The starting design was a 64-residue minibinder of three helices, modelled against a largely helical face of the UPF0102 protein B5G27_14420 from Bacillota.

Target sequence: MAERRGSRFQEQQRKSTRQTGTDYERAAGYYLEQLGYEILEYNYRCRAGEIDLIAKDGEYLVFCEVKYRSDGRKGSPLEAVGAGKQRTIFRCAMFYLAEHHIDDVPCRFDVVGIEGAEVVHIKNAFAG

Starting design: MLLRDIIEAYAPLAREELRAARAAGDEALTREVERELYYFAFLKRHALQTPEGKAVIEEIHRDR

The two are predicted to dock like this:
């Protein structure tokens, strides 16, 4: 049997990156791909800051913050996203939209939290 | 959320940051937030495809 296994393939991908933050962001991307999302970009950077992950979910353009807990203790991804981080994400999203001349595509801001082996996905985490 | 909705959600957060930056005497952050509020208000009023909208975004990117 020469075929790869999905879990071992994902594990090998994580080890090959060697960066803790990059590992979690790629894990979040793989999770979203399993849900049918199309990953457009990792680590979008602009003058105003950074967005961890940009994806499409059907018609929605999704700006995603990836969070992880290093010690495995409980906590909510929403509790850790303060007003300052939200401002940064909004700024970067606005620059992305302007750069791509997008003003009529619905956007969504999500959080993907990784706690040990579990993934928590919160849609519209910043919804007002 | 469309771009204009994102700008509307961002504005009150930015105004609160501006007040804090002014109170702390942080001139660099004060200028940054003031410029963002200026060009977000501008972009909300003008379509992104217009030369005015593009020019404002380029200005903030270049620190002019």

The binder's first helix laid Leu3, Ile6, Ile7, Ala9, Tyr10 and Leu13 across a hydrophobic patch centred on target Phe90 and Met94. At one end, binder Met1 made a backbone hydrogen bond to target Cys107, in a strand. Toward the other, binder Glu17, Glu36 and Asp63 formed salt bridges with a basic rim comprising target Arg47, Arg87 and Arg91. All structures and changes in binding described here were predicted by computation, and none was measured.

Trial 1 made the replacements Y10E+D63V. Binder Tyr10 had lain against target Arg87, Phe90, Arg91 and Met94, while Asp63, in the third helix, had paired with target Arg47. Predicted affinity worsened greatly, and the variant could not be placed reliably. Losing the aromatic ring, the salt bridge or both could have been responsible.

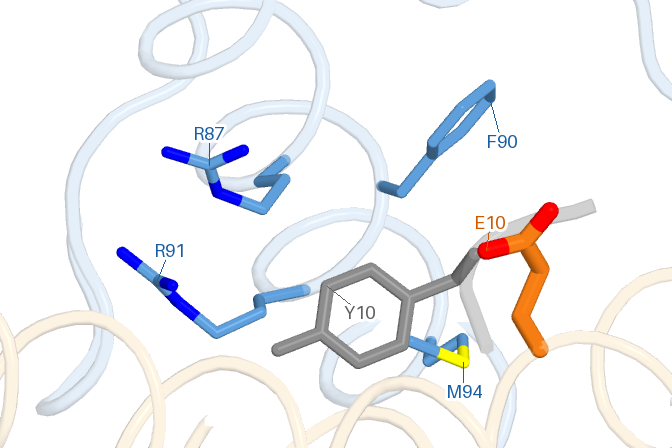
Y10E laid onto the earlier pose, with the old side chain gray, the new one orange, and target Arg87, Phe90, Arg91 and Met94 blue. These views use one predicted model apiece and draw its polar contacts as dashes; the discussion ignores those that don't recur across predictions.

Trial 2, L3G, removed a side chain in the first helix that had touched target Met94, Leu97 and Asp103. The computed call was for weaker binding, with no dependable pose. Glycine probably left a hydrophobic space unfilled and may also have loosened the helix.

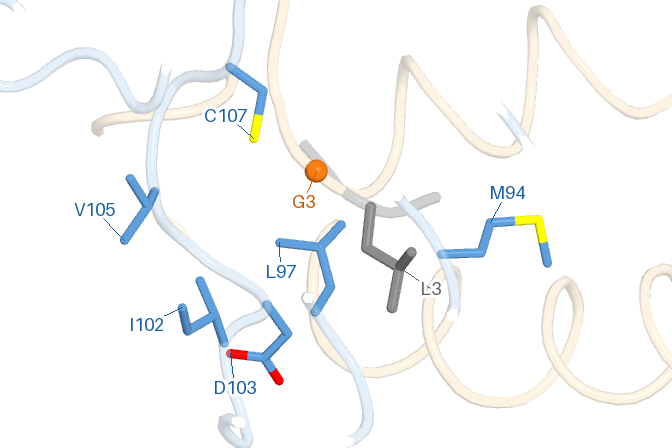
L3G among target Met94, Leu97, Ile102, Asp103, Val105 and Cys107.

In trial 3, L3D exchanged the same leucine for a short acidic residue. The variant behaved in the model as a severely compromised binder, and its placement was uncertain. A carboxylate would be costly to bury beside target Met94 and Leu97 and might be repelled by Asp103. Together with the glycine result, this suggested a need for nonpolar bulk.

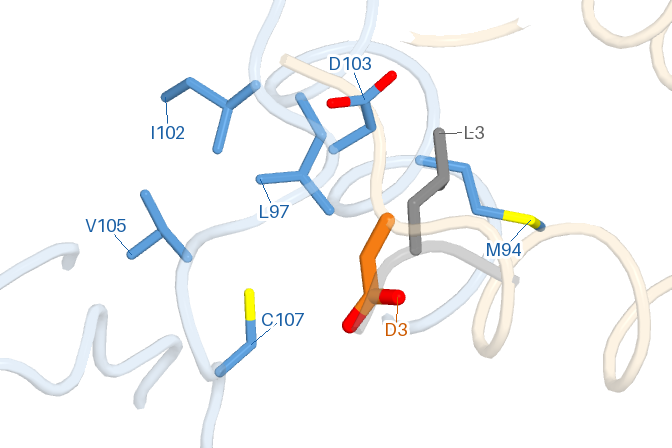
L3D superimposed on the earlier pose, near target Met94, Leu97 and Asp103.

Trial 4 tested L48Y in the loop between the second and third helices, where leucine had rested on target Ile102 and Asp103. The result was poorer predicted binding. No trustworthy arrangement emerged, so it could only be supposed that the larger, rigid ring fitted this edge badly.

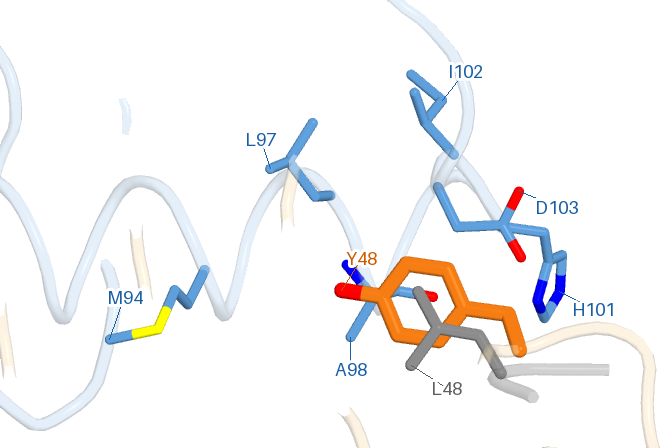
L48Y beside target Leu97, Ala98, His101, Ile102 and Asp103.

Trial 5 introduced L13E in the first helix, at a leucine that had contacted target Arg87 and Phe90. Modelled affinity fell, and the pose became uncertain. Although glutamate could in principle pair with the arginine, nonpolar cover for the phenylalanine was apparently worth more.

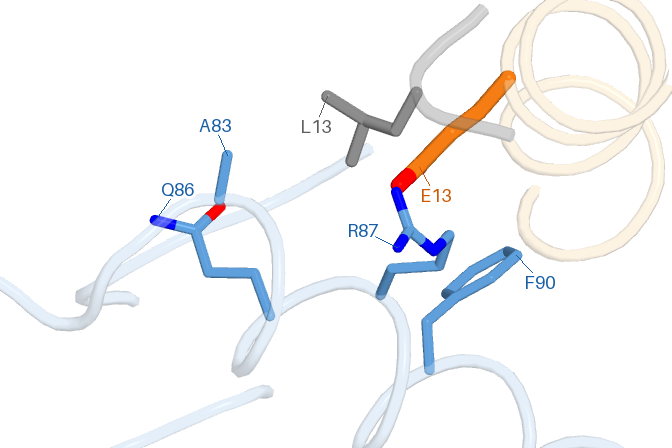
L13E with target Ala83, Gln86, Arg87 and Phe90.

Trial 6, A14M, lengthened the next binder residue, an alanine that had only grazed target Arg87. The prediction came out worse, without a well-defined complex. There may have been too little room for a long side chain at this point on the helix.

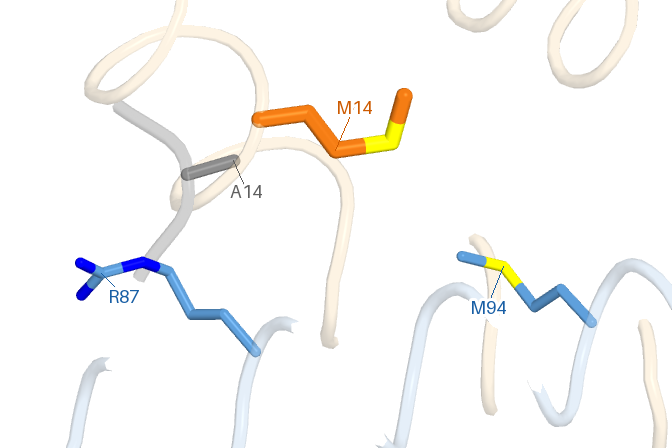
A14M with target Arg87 and Met94.

In trial 7, K54Y replaced a lysine of the third helix that had made no lasting contact with the target. The variant was predicted to bind about as well as the best design so far. The tyrosine reached target His101, but this peripheral contact seemed to add little, and the replacement was not kept.

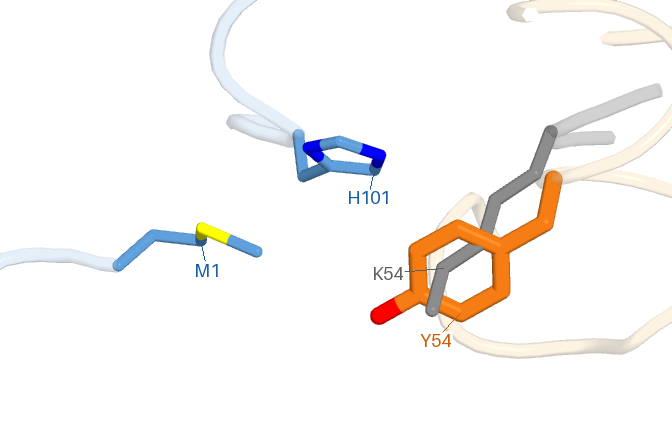
K54Y with target Met1 and His101, the old binder laid onto the new pose.

Trial 8 returned to the alanine at the fringe of target Arg87 with A14Q. This amounted to poorer computed binding, with no reliable placement. Since both a polar and a nonpolar long side chain had lost ground here, size was a likelier cause than polarity.

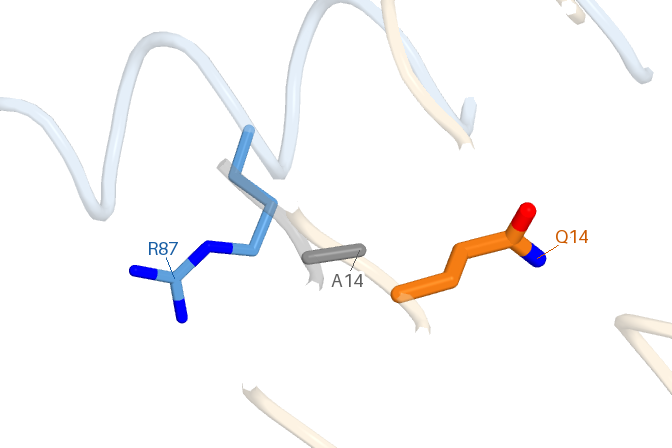
A14Q beside target Arg87.

Trial 9, still on the starting design, reversed a charge in the second helix with E32R. The glutamate had made only glancing contact with target Arg91. Predicted affinity improved, and the variant became the best design so far. The new arginine lay near the like charge of target Arg91, which would ordinarily be unfavorable, while binder Leu13 gained a contact with target Gln86. A small shift in seating was possible, but the local contacts did not explain the gain.

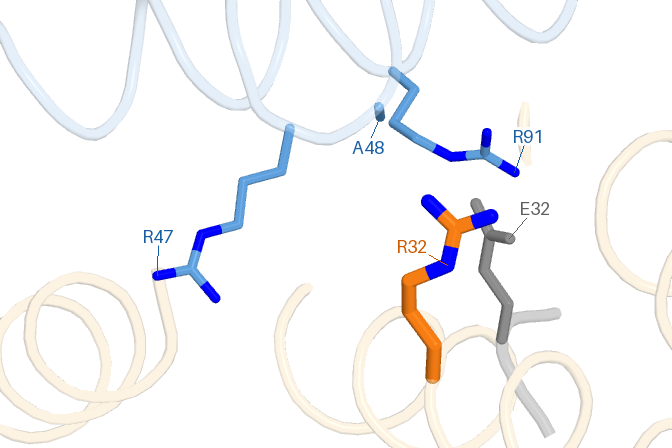
E32R with target Arg47, Ala48 and Arg91.

Trial 10 was Y10W. In the best design so far, binder Tyr10 had packed against target Arg87, Phe90, Arg91 and Met94 and also hydrogen-bonded to Arg91. The computed call was for much stronger binding, and the replacement was carried forward. Tryptophan touched the same residues without the hydrogen bond, and binder Glu17 lost its salt bridge to target Arg91. The broader indole probably covered the hydrophobic patch and the aliphatic stems of the arginines well enough to outweigh both losses.

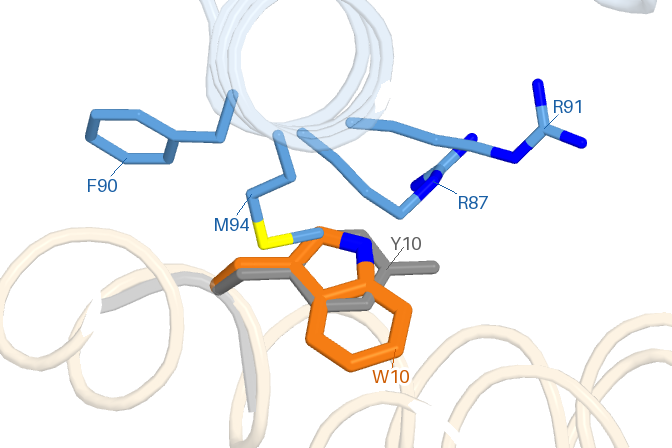
Y10W among target Arg87, Phe90, Arg91 and Met94.

Trial 11 altered both ends of the binder with M1Y+R64W. Met1 had bonded to the backbone of target Cys107 and leaned on Phe109, while the backbone of binder Arg64 had hydrogen-bonded to target Arg47. The variant was modelled as a far weaker binder. Both hydrogen bonds survived, Tyr1 added packing on target Phe90 and Cys107, and Trp64 settled against target Arg47 and Phe95. However, binder Glu36 and Ile57 lost contact with target Phe95 and His101, respectively. The bulky termini may have displaced the helices, though neither could be singled out.

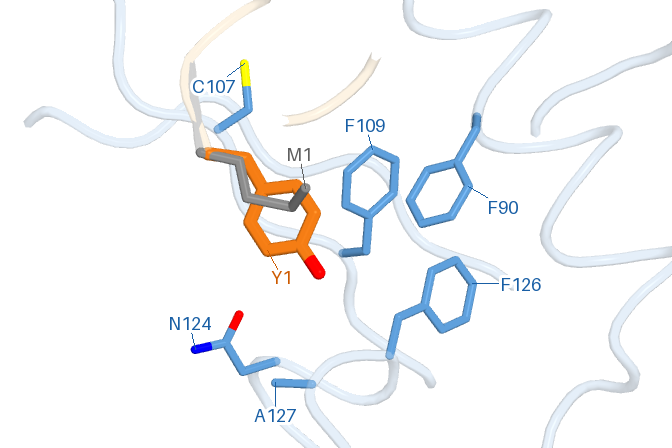
M1Y with target Phe90, Cys107, Phe109 and Phe126.

Trial 12, W10Y+Q49V, restored tyrosine over the central patch and replaced a loop glutamine that had hydrogen-bonded to the backbone of target His101. The net prediction was much poorer binding. Tyr10 regained its bond to target Arg91, whereas Val49 could only pack against His101. Binder Glu36 and Leu48 also parted from target Phe95 and Ile102, respectively. Given trial 10, the smaller ring probably accounted for much of the decline, leaving the valine's share unclear.

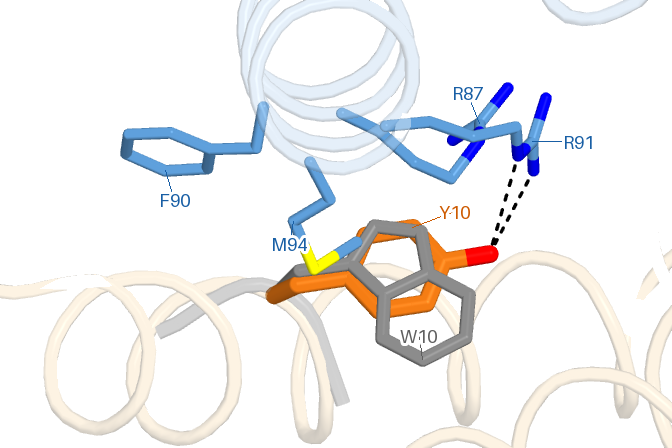
W10Y against target Arg87, Phe90, Arg91 and Met94.

Trial 13, W10Y+R62E, paired the same reversion with a charge reversal in the third helix, at a residue with no persistent target contact. Computed affinity dropped sharply. Tyrosine again bonded to target Arg91, and Glu62 stayed clear of the interface. An indirect effect of the glutamate could not be excluded, but the loss of tryptophan was the feature shared with the preceding trial.

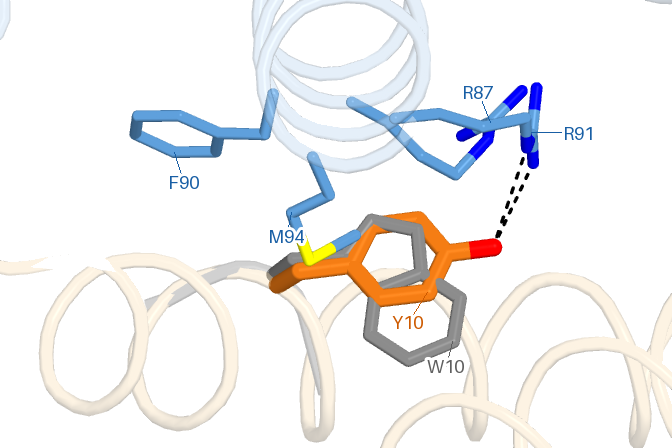
W10Y surrounded by target Arg87, Phe90, Arg91 and Met94.

Trial 14 applied R15E to an arginine of the first helix that had not steadily engaged the target. The prediction showed no appreciable difference, and the replacement was set aside. Glu15 likewise found no partner. Binder Arg35 was no longer close to the like charge of target Arg47, but that relief brought no evident benefit.

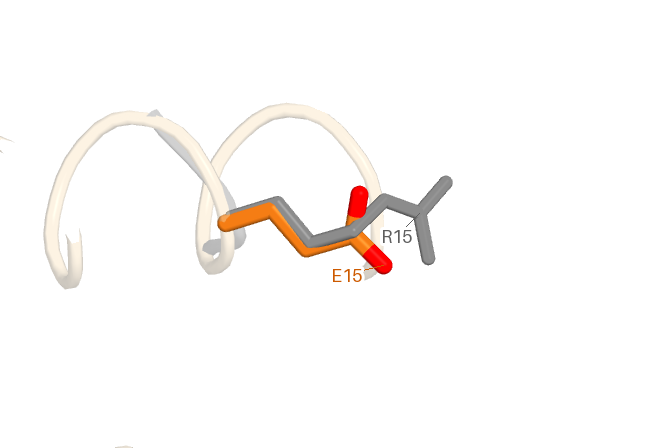
R15E, with no target residue near enough to be drawn.

Trial 15 combined L3F+A47G. Binder Leu3 had lain against target Met94, Leu97 and Asp103, and the loop residue Ala47 had just brushed that aspartate. The variant behaved computationally as an improved binder and became the best design so far. Phe3 kept the leucine's partners, Gly47 remained marginal, and binder Leu48 gained contact with target Ala98. Fuller hydrophobic packing at position 3 would agree with the glycine and aspartate results there, but a more flexible loop could also have helped, and the two effects were not separated.

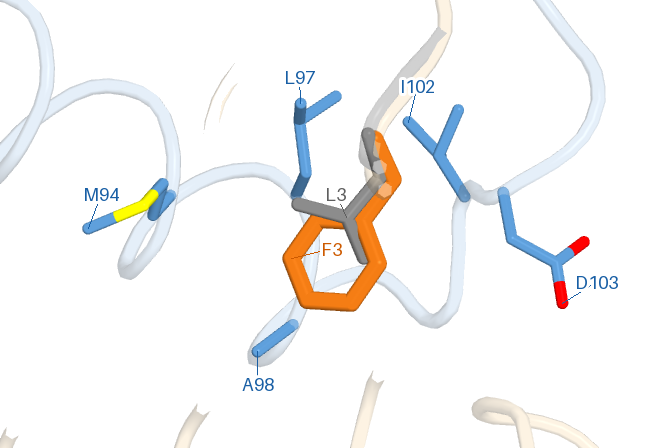
L3F with target Met94, Leu97, Ala98, Ile102 and Asp103.

Trial 16, I7F, enlarged a residue of the first helix that had touched target Met94. On balance, predicted binding was unaffected, and isoleucine was retained. Phe7 still met the methionine, and binder Leu48 and Gln49 gained packing on target Leu97 and His101, while some contacts with target Ile102, Asp103 and Val105 disappeared. The ring seemed merely to redistribute the packing.

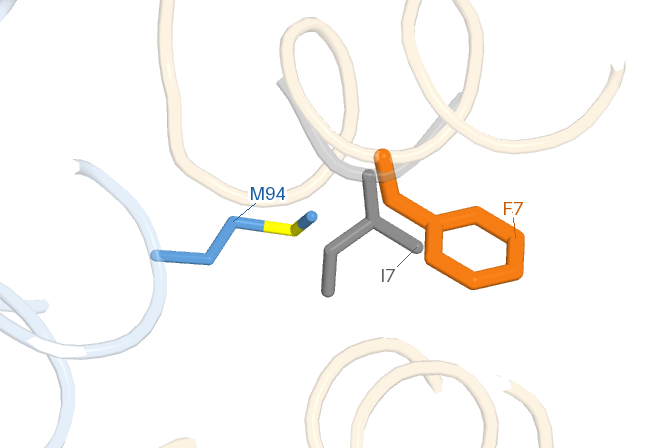
I7F beside target Met94.

Trial 17 shortened two side chains of the second helix with F40V+L43V. Phe40 had covered target Met94 and Phe95, and Leu43 had lightly touched target Ala98. Expected affinity worsened greatly. Val40 scarcely reached the methionine, and Val43 held no contact. Binder Glu36 also left target Phe95, and Leu48 lost its backbone hydrogen bond to target Asp103, although Gln49 now packed there. Removal of the aromatic ring was a plausible cause, but two β-branched valines could also have destabilized the helix.

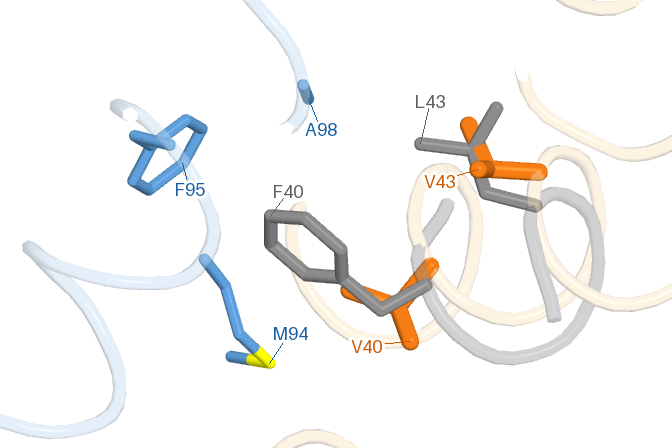
F40V+L43V with target Met94, Phe95 and Ala98.

Trial 18 placed I6R in the first helix, where isoleucine had nestled among target Phe90, Met94, Cys107 and Phe109. The computed verdict was far worse, and no credible pose was obtained. A long, charged side chain was presumably hard to accommodate in so nonpolar a site.

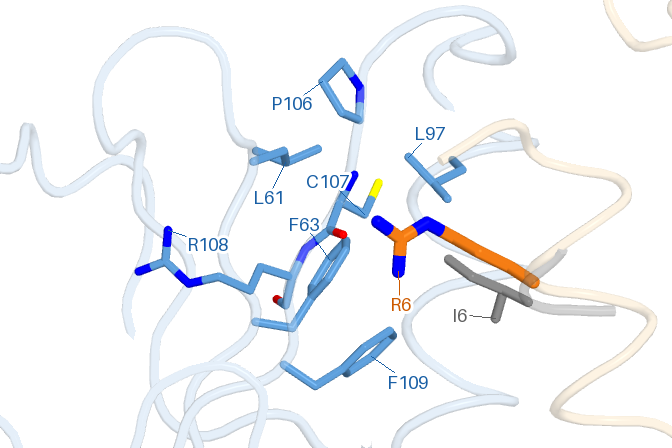
I6R laid onto the earlier pose, with target Leu97, Pro106, Cys107, Arg108 and Phe109.

Trial 19, Q49H, replaced the loop glutamine that had bonded to the backbone of target His101. The variant was modelled as roughly equivalent to the best design so far and was not adopted. Histidine preserved that bond, packed on His101 and added a hydrogen bond to target Asp103, but the backbone of binder Leu48 lost its own bond to that aspartate. The gains and the loss may have cancelled.

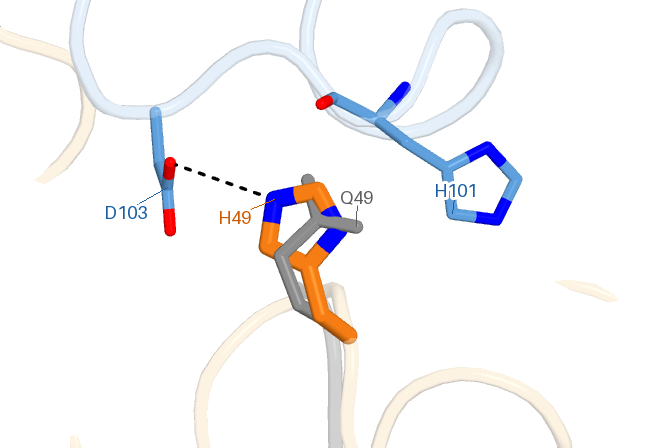
Q49H with target His101 and Asp103.

The best design overall was that of trial 15, which carried L3F+Y10W+E32R+A47G. It had a confidently modelled interface and ranked far above the starting design in predicted binding.

Final design: MLFRDIIEAWAPLAREELRAARAAGDEALTRRVERELYYFAFLKRHGLQTPEGKAVIEEIHRDR

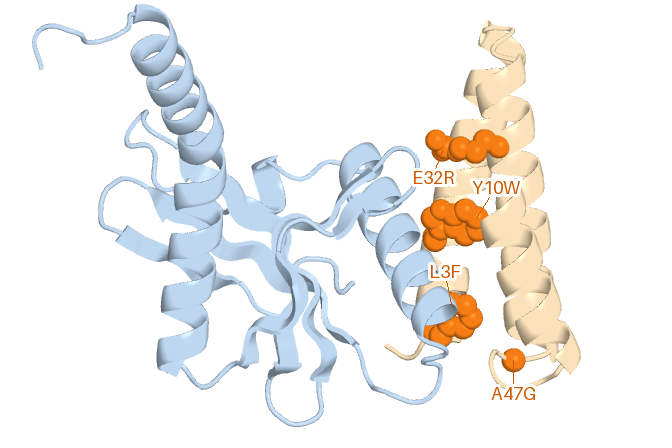
The final complex, with the target pale blue, the binder pale orange and the side chains that differed from the start as orange spheres.

Taken together, the predictions favored a binder that covered target Phe90, Met94, Phe95 and Leu97 with well-fitted nonpolar side chains. The clearest preference was at binder position 10, where tryptophan surpassed tyrosine despite giving up a hydrogen bond. Position 3 suited a large hydrophobic residue, with phenylalanine tested only alongside Gly47. Binder Ile6 and Leu13 were better left aliphatic than made charged, and Phe40 and Leu43 were better kept than shortened together. Around this core, the predictions favored a small residue at binder position 14 and leucine over tyrosine at 48, and accepted either glutamine or histidine at 49 to bond with the target backbone. Binder Glu17 and Glu36 continued to pair with target Arg87 and Arg91, yet the preference for arginine at position 32 showed that charge matching alone was an incomplete guide. The changes to avoid, by these predictions, were placing charge in the hydrophobic patch, shrinking the side chains that covered it, and putting bulky aromatics on both termini at once.